The target is a DUF2480 domain-containing protein from Chlorobiales, possibly a single domain of it: MDNKALIEFDIQDFLWNGILKESVFREKLEAHDWSQYDNRKVIIKGCGSTPIPTWAYMVVTAYLVQHAEKVMYGEACAAVPIFKRTKTAATETNAPA

The starting design is an 84-residue minibinder: SRELRRERRAMRRAIANRPKSLRPRVRALRRLADLERRAERSPDPEAILRNGLILARYFVNPESPPSREEAERALEEQDRLLSQ

Co-folded model of the target and the binder:
């Protein structure tokens, strides 16, 4: 049974009092436990009362691709794929000289 | 601005010489994010997001990235949108 649920990463959860403040955003991302996404399928969401700029999506993507099996943007039924770890993933990250 | 132009040229070089492994690909994406943050005043945020996703996929997607030509066009369109 390798059917793992899709994890939603909601950027709105990393705001400061509903405001995207870069320093607070970076601190929260650095403190976040990214290992929970190891080998998981993750969709990045940003819909909410605060508009989320593209650079915030890119920063989150940069963290997630180091851990997740798959990273997507949007909603589950219409997700836009960004990244999928290769089926021989160990080979690419551990390639000898 | 001059700083943005210098960073844009560096990004063009990164697109022309796409990094071969995950770590430098992540670094290229972080540089792109920094460029986008400084140029956030976009009149067309949907186009900025669309082009940003093309560039993100180009750098980090190992199996089916956009072509280098697509990434170059996306960066040129971003530059146009962000320079007024």
């Amino acid at each position: 049974m390798d059917n793992k649920a899709l994890i939603e990463f909601d950027i709105q959860d990393f705001l400061w009092n509903g405001i995207l403040k870069e320093s607070v955003f970076r601190e929260k991302l650095e403190a976040h436990d990214w290992s929970q996404y190891d080998n998981r399928k993750v969709i990045i969401k940003g819909c909410g009362s605060t508009p989320i700029p593209t650079w915030a999506y890119m920063v989150v993507t940069a963290y997630l691709v180091q851990h997740a099996e798959k990273v997507m943007y949007g909603e589950a039924c219409a997700a836009v794929p960004i990244f999928k770890r290769t089926k021989t993933a160990a080979t690419e990250t551990n390639a000898p000289a | 601005s001059r700083e943005l132009r210098r960073e844009r040229r560096a990004m063009r070089r990164a697109i022309a010489n796409r990094p071969k492994s995950l770590r430098p690909r992540v670094r290229a994406l972080r540089r792109l994010a920094d460029l986008e943050r400084r140029a956030e005043r976009s009149p067309d945020p949907e186009a900025i997001l669309r082009n940003g996703l093309i560039l993100a996929r180009y750098f980090v997607n190992p199996e089916s990235p956009p072509s280098r030509e697509e990434a170059e066009r996306a960066l040129e369109e971003q530059d146009r949108l962000l320079s007024q």

The site on the target combines helical residues, including Glu22, Thr54, Trp55, Met58 and Ala62, with strand residues Tyr73, Ile82 and Phe83. The binder covers this largely nonpolar surface with helices 2 and 3 and the following loop. Every structure and binding outcome here is a computational prediction, not a measurement. Residues belong to the binder unless identified as the target's.

## Trial 1: A33W and N61L

Ala33 rests against target Trp55 and Met58, while Asn61 hydrogen-bonds to the backbone of target Ile82. In complex with the target, the double variant is predicted to lose much affinity. No reliable binding arrangement emerges. Tryptophan may be too bulky, and leucine cannot make the hydrogen bond, but their effects cannot be separated.

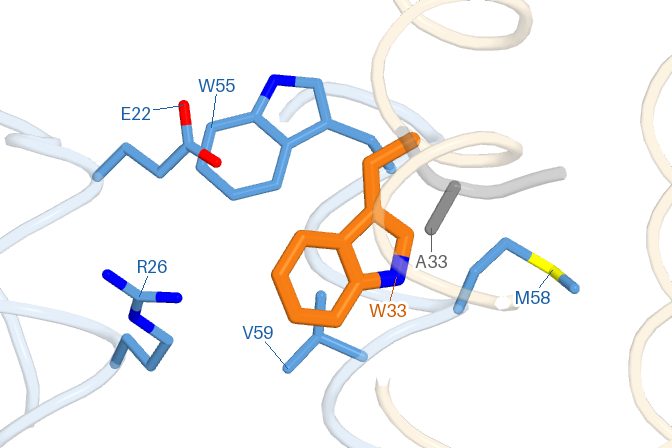
A33W near target Trp55 and Met58, with the old side chain gray, the new one orange and target residues blue. Dashes in these pictures mark polar contacts in a single prediction; a bond that most other predictions lack is treated as absent in the text.

## Trial 2: D34E and G52A

Asp34 has no consistent target contact, and Gly52 only grazes target Thr54 and Met58. The predictions mark this variant as probably a much better binder, and it becomes the current lead. Ala52 packs against target Met58, while Glu34 just reaches target Arg26. The added methyl group plausibly fills a gap and steadies helix 3, although either mutation may contribute.

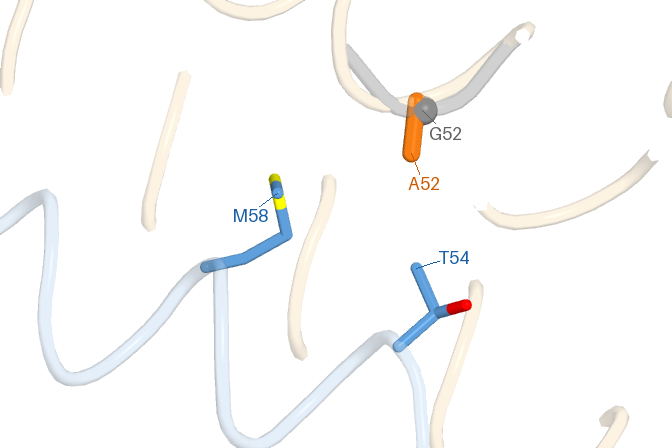
G52A beside target Thr54 and Met58.

## Trial 3: I48V

Ile48 lies against target Thr54. For I48V, predicted binding is stronger, and the mutation is carried forward. Valine keeps that contact, while Ala33 and Val60 gain contacts with target Trp55 and Val65, respectively. The shorter side chain may let the helices settle more snugly.

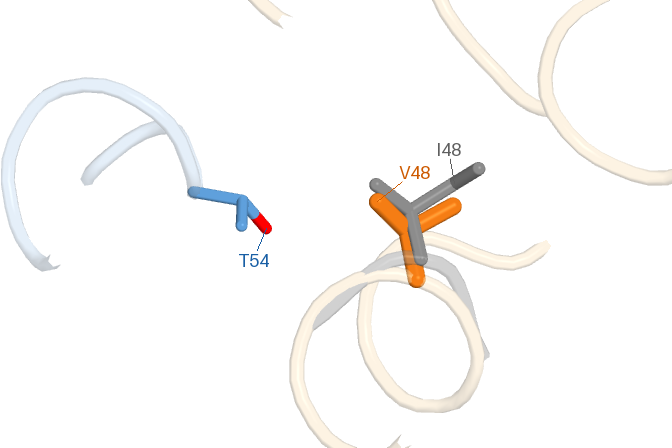
I48V beside target Thr54.

## Trial 4: A33E and A56K

Ala33 contacts target Trp55 and Met58, and Ala56 lightly brushes target Met58 and Ile82. Together, the mutations are predicted to reduce affinity sharply. The complex cannot be modelled with confidence. Both put long, charged side chains against nonpolar surface, where shedding water is probably costly.

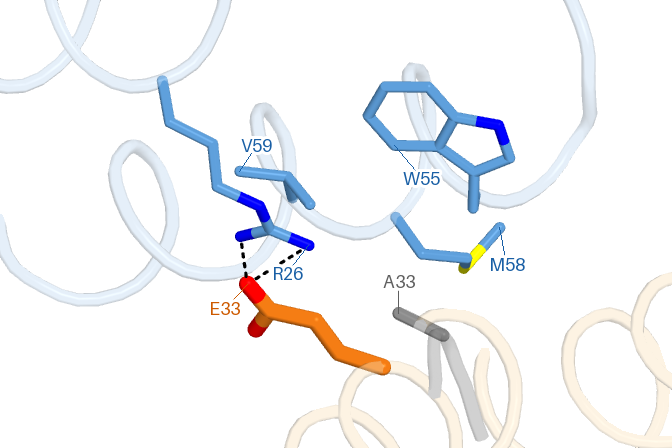
A33E near target Trp55, Met58 and Val59.

## Trial 5: R57K and E63D

Arg57 lies along target Pro81 and Ile82, while Glu63 skims target Lys84 and Thr86. This variant is expected to be a worse binder. Lys57 retains only target Ile82, and Asp63 only a faint contact with target Thr86. Both charges are preserved, so shorter reach may be the problem.

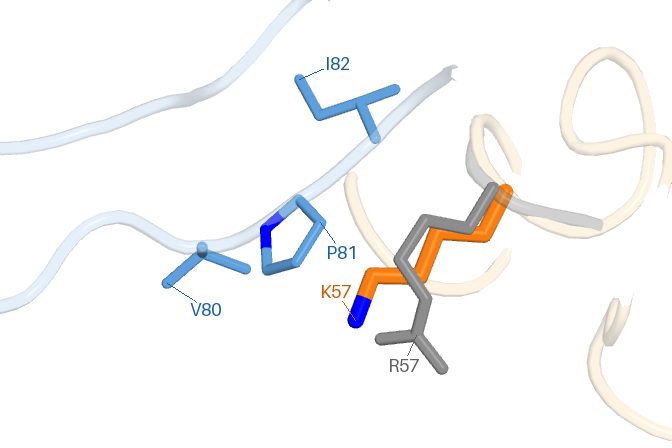
R57K beside target Pro81 and Ile82.

## Trial 6: A56E

Ala56 sits at the edge of contact with target Met58 and Ile82. For A56E, computed binding is far weaker. Glu56 meets target Met58 and hydrogen-bonds to target Tyr73, but Ala52 loses target Met58 and Leu49 loses target Tyr57. One hydrogen bond apparently cannot repay crowding this space with a larger, charged group.

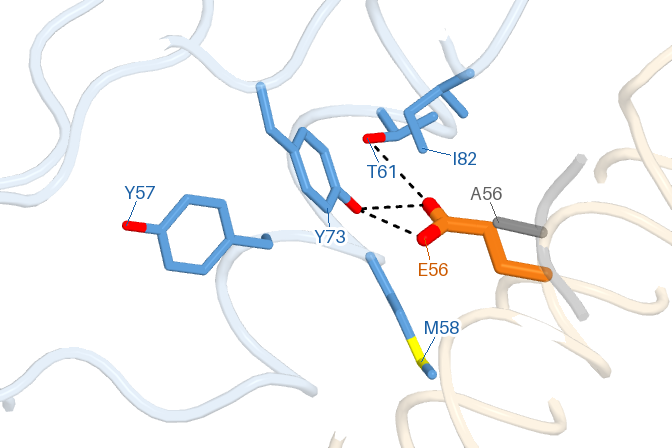
A56E among target Tyr57, Met58 and Tyr73.

## Trial 7: R57I and N61Y

Arg57 contacts target Pro81 and Ile82, and Asn61 bonds to the latter's backbone. The pair is predicted to be an affinity-reducing change. Ile57 reaches target Thr61, Ile82 and Phe83, while Tyr61 meets target Phe83 and Arg85 without the hydrogen bond. The binder shifts, and Val26 and Leu29 lose contacts, suggesting that new packing here costs packing along helix 2.

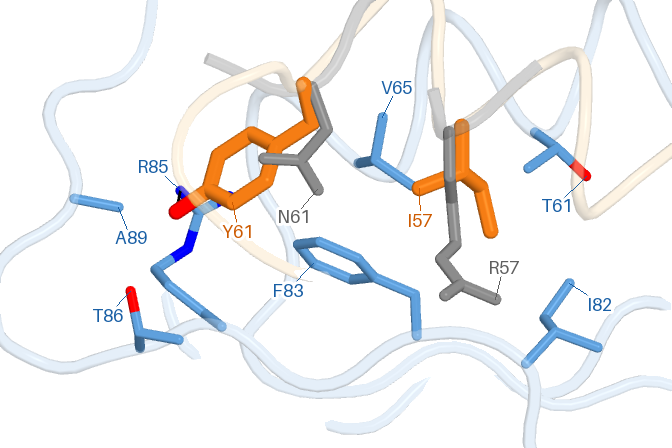
N61Y and R57I near target Ile82, Phe83 and Arg85, with the old binder overlaid on the new pose.

## Trial 8: A14L and E36Q

Ala14, in helix 1, has no stable target contact, whereas Glu36 lies against target Thr54 and Trp55. Modelling rates this variant a better binder, making it the current lead. Gln36 keeps both contacts and adds a hydrogen bond to the backbone of target Trp55. Removing a charge from the interface may help. Leu14 stays clear of the target, though an indirect contribution is possible.

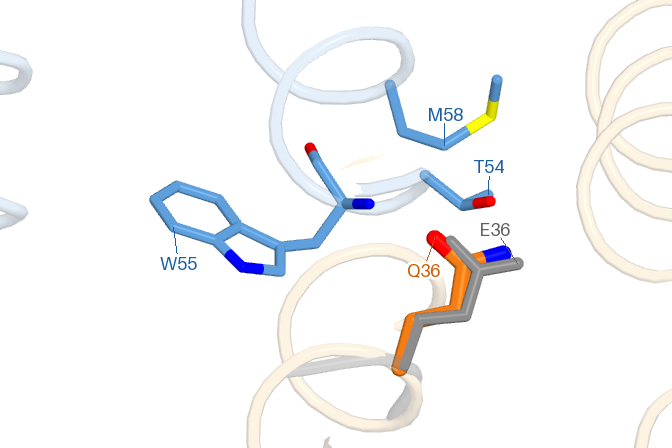
E36Q beside target Thr54 and Trp55.

## Trial 9: R57K and E63T

Arg57 now contacts target Ile82, and Glu63 target Lys84. For this pair, predicted binding is lower. Lys57 keeps its partner, but Thr63 only grazes target Lys84 and Thr86, and Asn61 loses target Phe83. The loop may be held less firmly. R57K is shared with trial 5, but both trials also shorten residue 63, so the cause remains open.

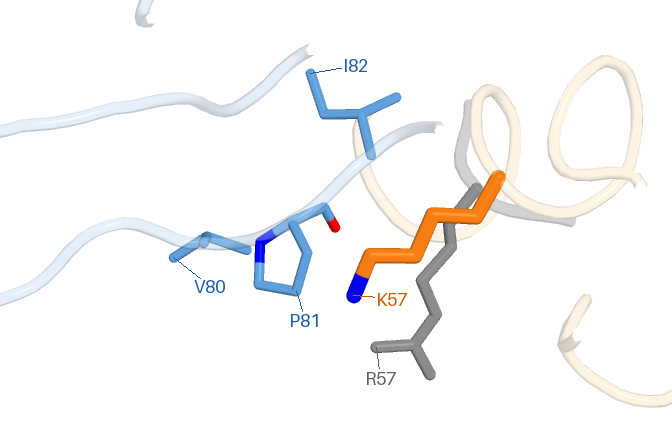
R57K near target Val80, Pro81 and Ile82.

## Trial 10: R30S and A33N

Arg30 rests on target Ala62, and Ala33 on target Trp55. The double variant is predicted to have greatly reduced affinity. Ser30 loses steady contact, while Asn33 touches target Trp55 and Val59. Lost packing, a polar amide in a hydrophobic spot, or both could be responsible.

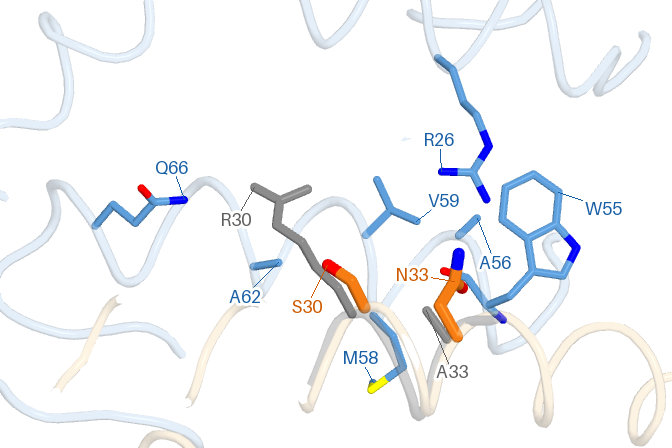
A33N and R30S near target Trp55, Val59 and Ala62.

## Trial 11: A52I and N61F

Ala52 contacts target Met58, while Asn61 packs against target Ile82 and Phe83 and makes its backbone hydrogen bond. The model points to a much poorer binder. Both replacements keep those packing partners, but the hydrogen bond disappears, and Leu49, Leu53 and Ala56 each lose a contact. The extra bulk may pry helix 3 away.

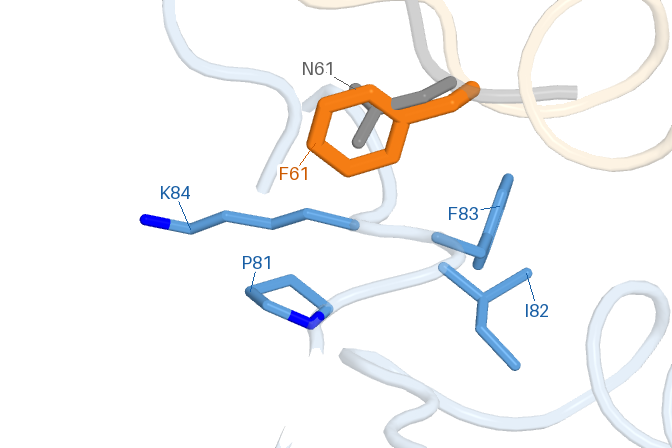
N61F beside target Ile82 and Phe83.

## Trial 12: A33G and E63R

Ala33 touches target Trp55, and Glu63 touches target Lys84. With these mutations, predicted binding falls steeply. Gly33 hardly reaches the target, and Leu32 and Ala56 lose target Met58. Glycine may leave a gap and loosen the helix, while Arg63 places a positive charge against target Lys84.

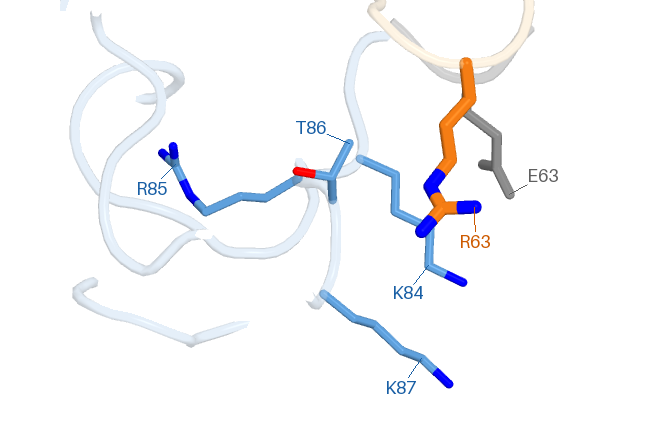
E63R near target Lys84 and Thr86.

## Trial 13: A56L and E63L

Ala56 sits against target Met58, and Glu63 against target Lys84. The variant is predicted to suffer a large loss of affinity. Leu56 adds target Thr61 and Leu63 adds target Thr86, but Gln36 loses its packing and Leu49 loses target Tyr57. The resemblance to A56E suggests that size matters at position 56, although the lost charge at 63 may also count.

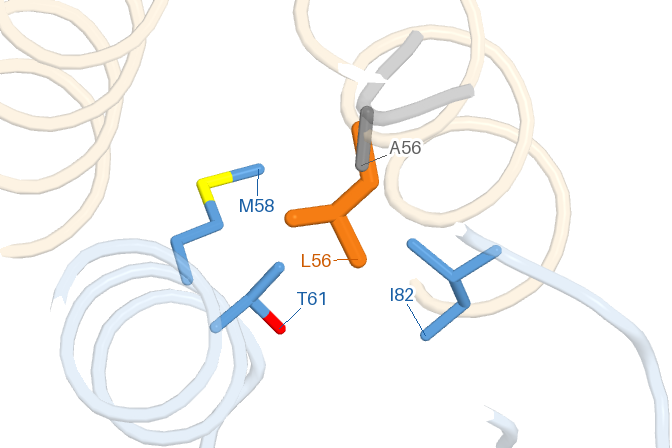
A56L among target Met58, Thr61 and Ile82.

## Trial 14: R57M and N61S

Arg57 and Asn61 both contact target Ile82, with Asn61 also meeting target Phe83. This variant is expected to be a far worse binder. Its position on the target is uncertain, so no new contacts can be assigned. Serine may be too short for the backbone hydrogen bond, and methionine may substitute poorly for arginine.

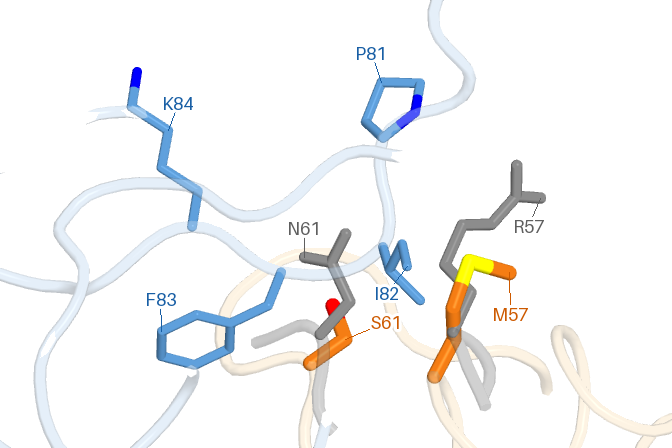
N61S and R57M near target Ile82 and Phe83.

## Trial 15: R37E

Arg37 packs against target Trp55 and forms a salt bridge with target Glu22, despite the nearby positive charge of target Arg26. For R37E, modelled binding is much lower. Glu37 pairs with target Arg26 instead, but now lies against the negative target Glu22. The two salt bridges seem not to be interchangeable, with target Glu22 the more influential neighbor.

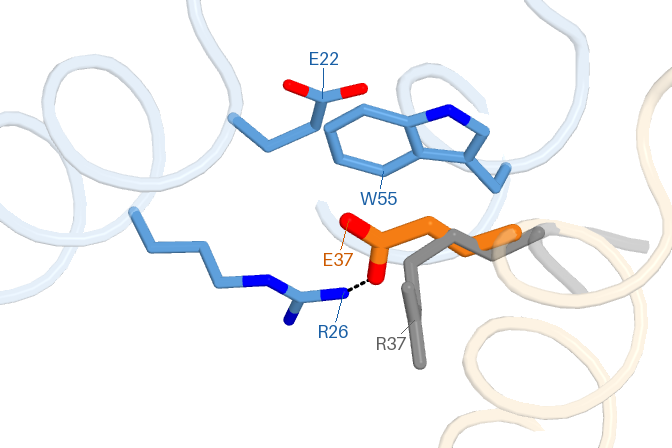
R37E among target Glu22, Arg26 and Trp55.

## Trial 16: Q36I and E77R

Gln36 contacts target Thr54 and Trp55, bonding to the latter's backbone, while Glu77 in helix 4 has no lasting target contact. The pair is predicted to be roughly affinity-neutral, and the current lead stays. Ile36 keeps the packing without the hydrogen bond, Leu49 gains a backbone hydrogen bond to target Thr54, and Arg77 remains outside the interface. An uncharged side chain at 36 may matter more than its particular bond.

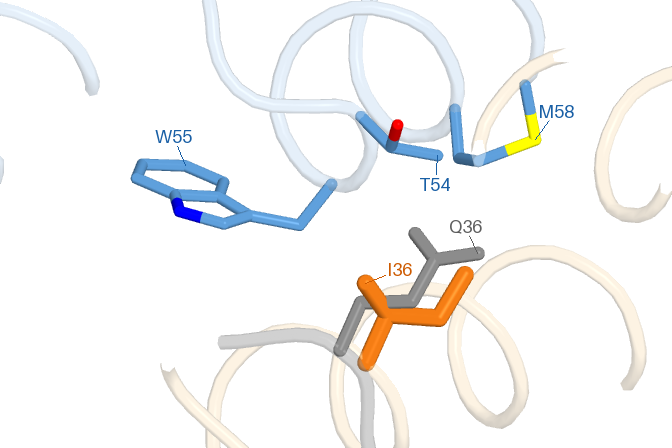
Q36I beside target Thr54 and Trp55.

## The resulting design

The best design, from trial 8, carries A14L, D34E, E36Q, I48V and G52A: SRELRRERRAMRRLIANRPKSLRPRVRALRRLAELQRRAERSPDPEAVLRNALILARYFVNPESPPSREEAERALEEQDRLLSQ

Its interface is modelled with confidence, and its predicted binding is far stronger than that of the starting design.

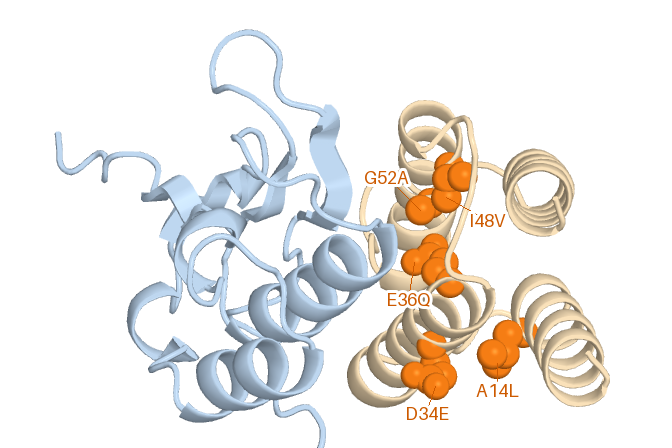
The final complex, with the target pale blue, the binder pale orange and side chains that differ from the start as orange spheres.

The predictions favor a close nonpolar fit around target Trp55 and Met58, with alanine at binder positions 33, 52 and 56. Leu29 and Leu32 also cover target Met58, while Leu49, Leu53 and Val60 extend the packing to target Tyr57, Tyr73, Ile82 and Phe83. Beside target Thr54, they favor valine over isoleucine at 48 and an uncharged residue at 36.

Around this core, they favor keeping Arg37 paired with target Glu22, Arg30 on target Ala62, Arg57 on target Ile82, Asn61 bonded to that residue's backbone, and Glu63 beside target Lys84. They disfavor bulk or charge at the alanine positions, charge reversal at 37, and replacement of Asn61. Only the preferences at 37, 48 and 56 have support from single mutations; the others rest on paired changes or modelled contacts.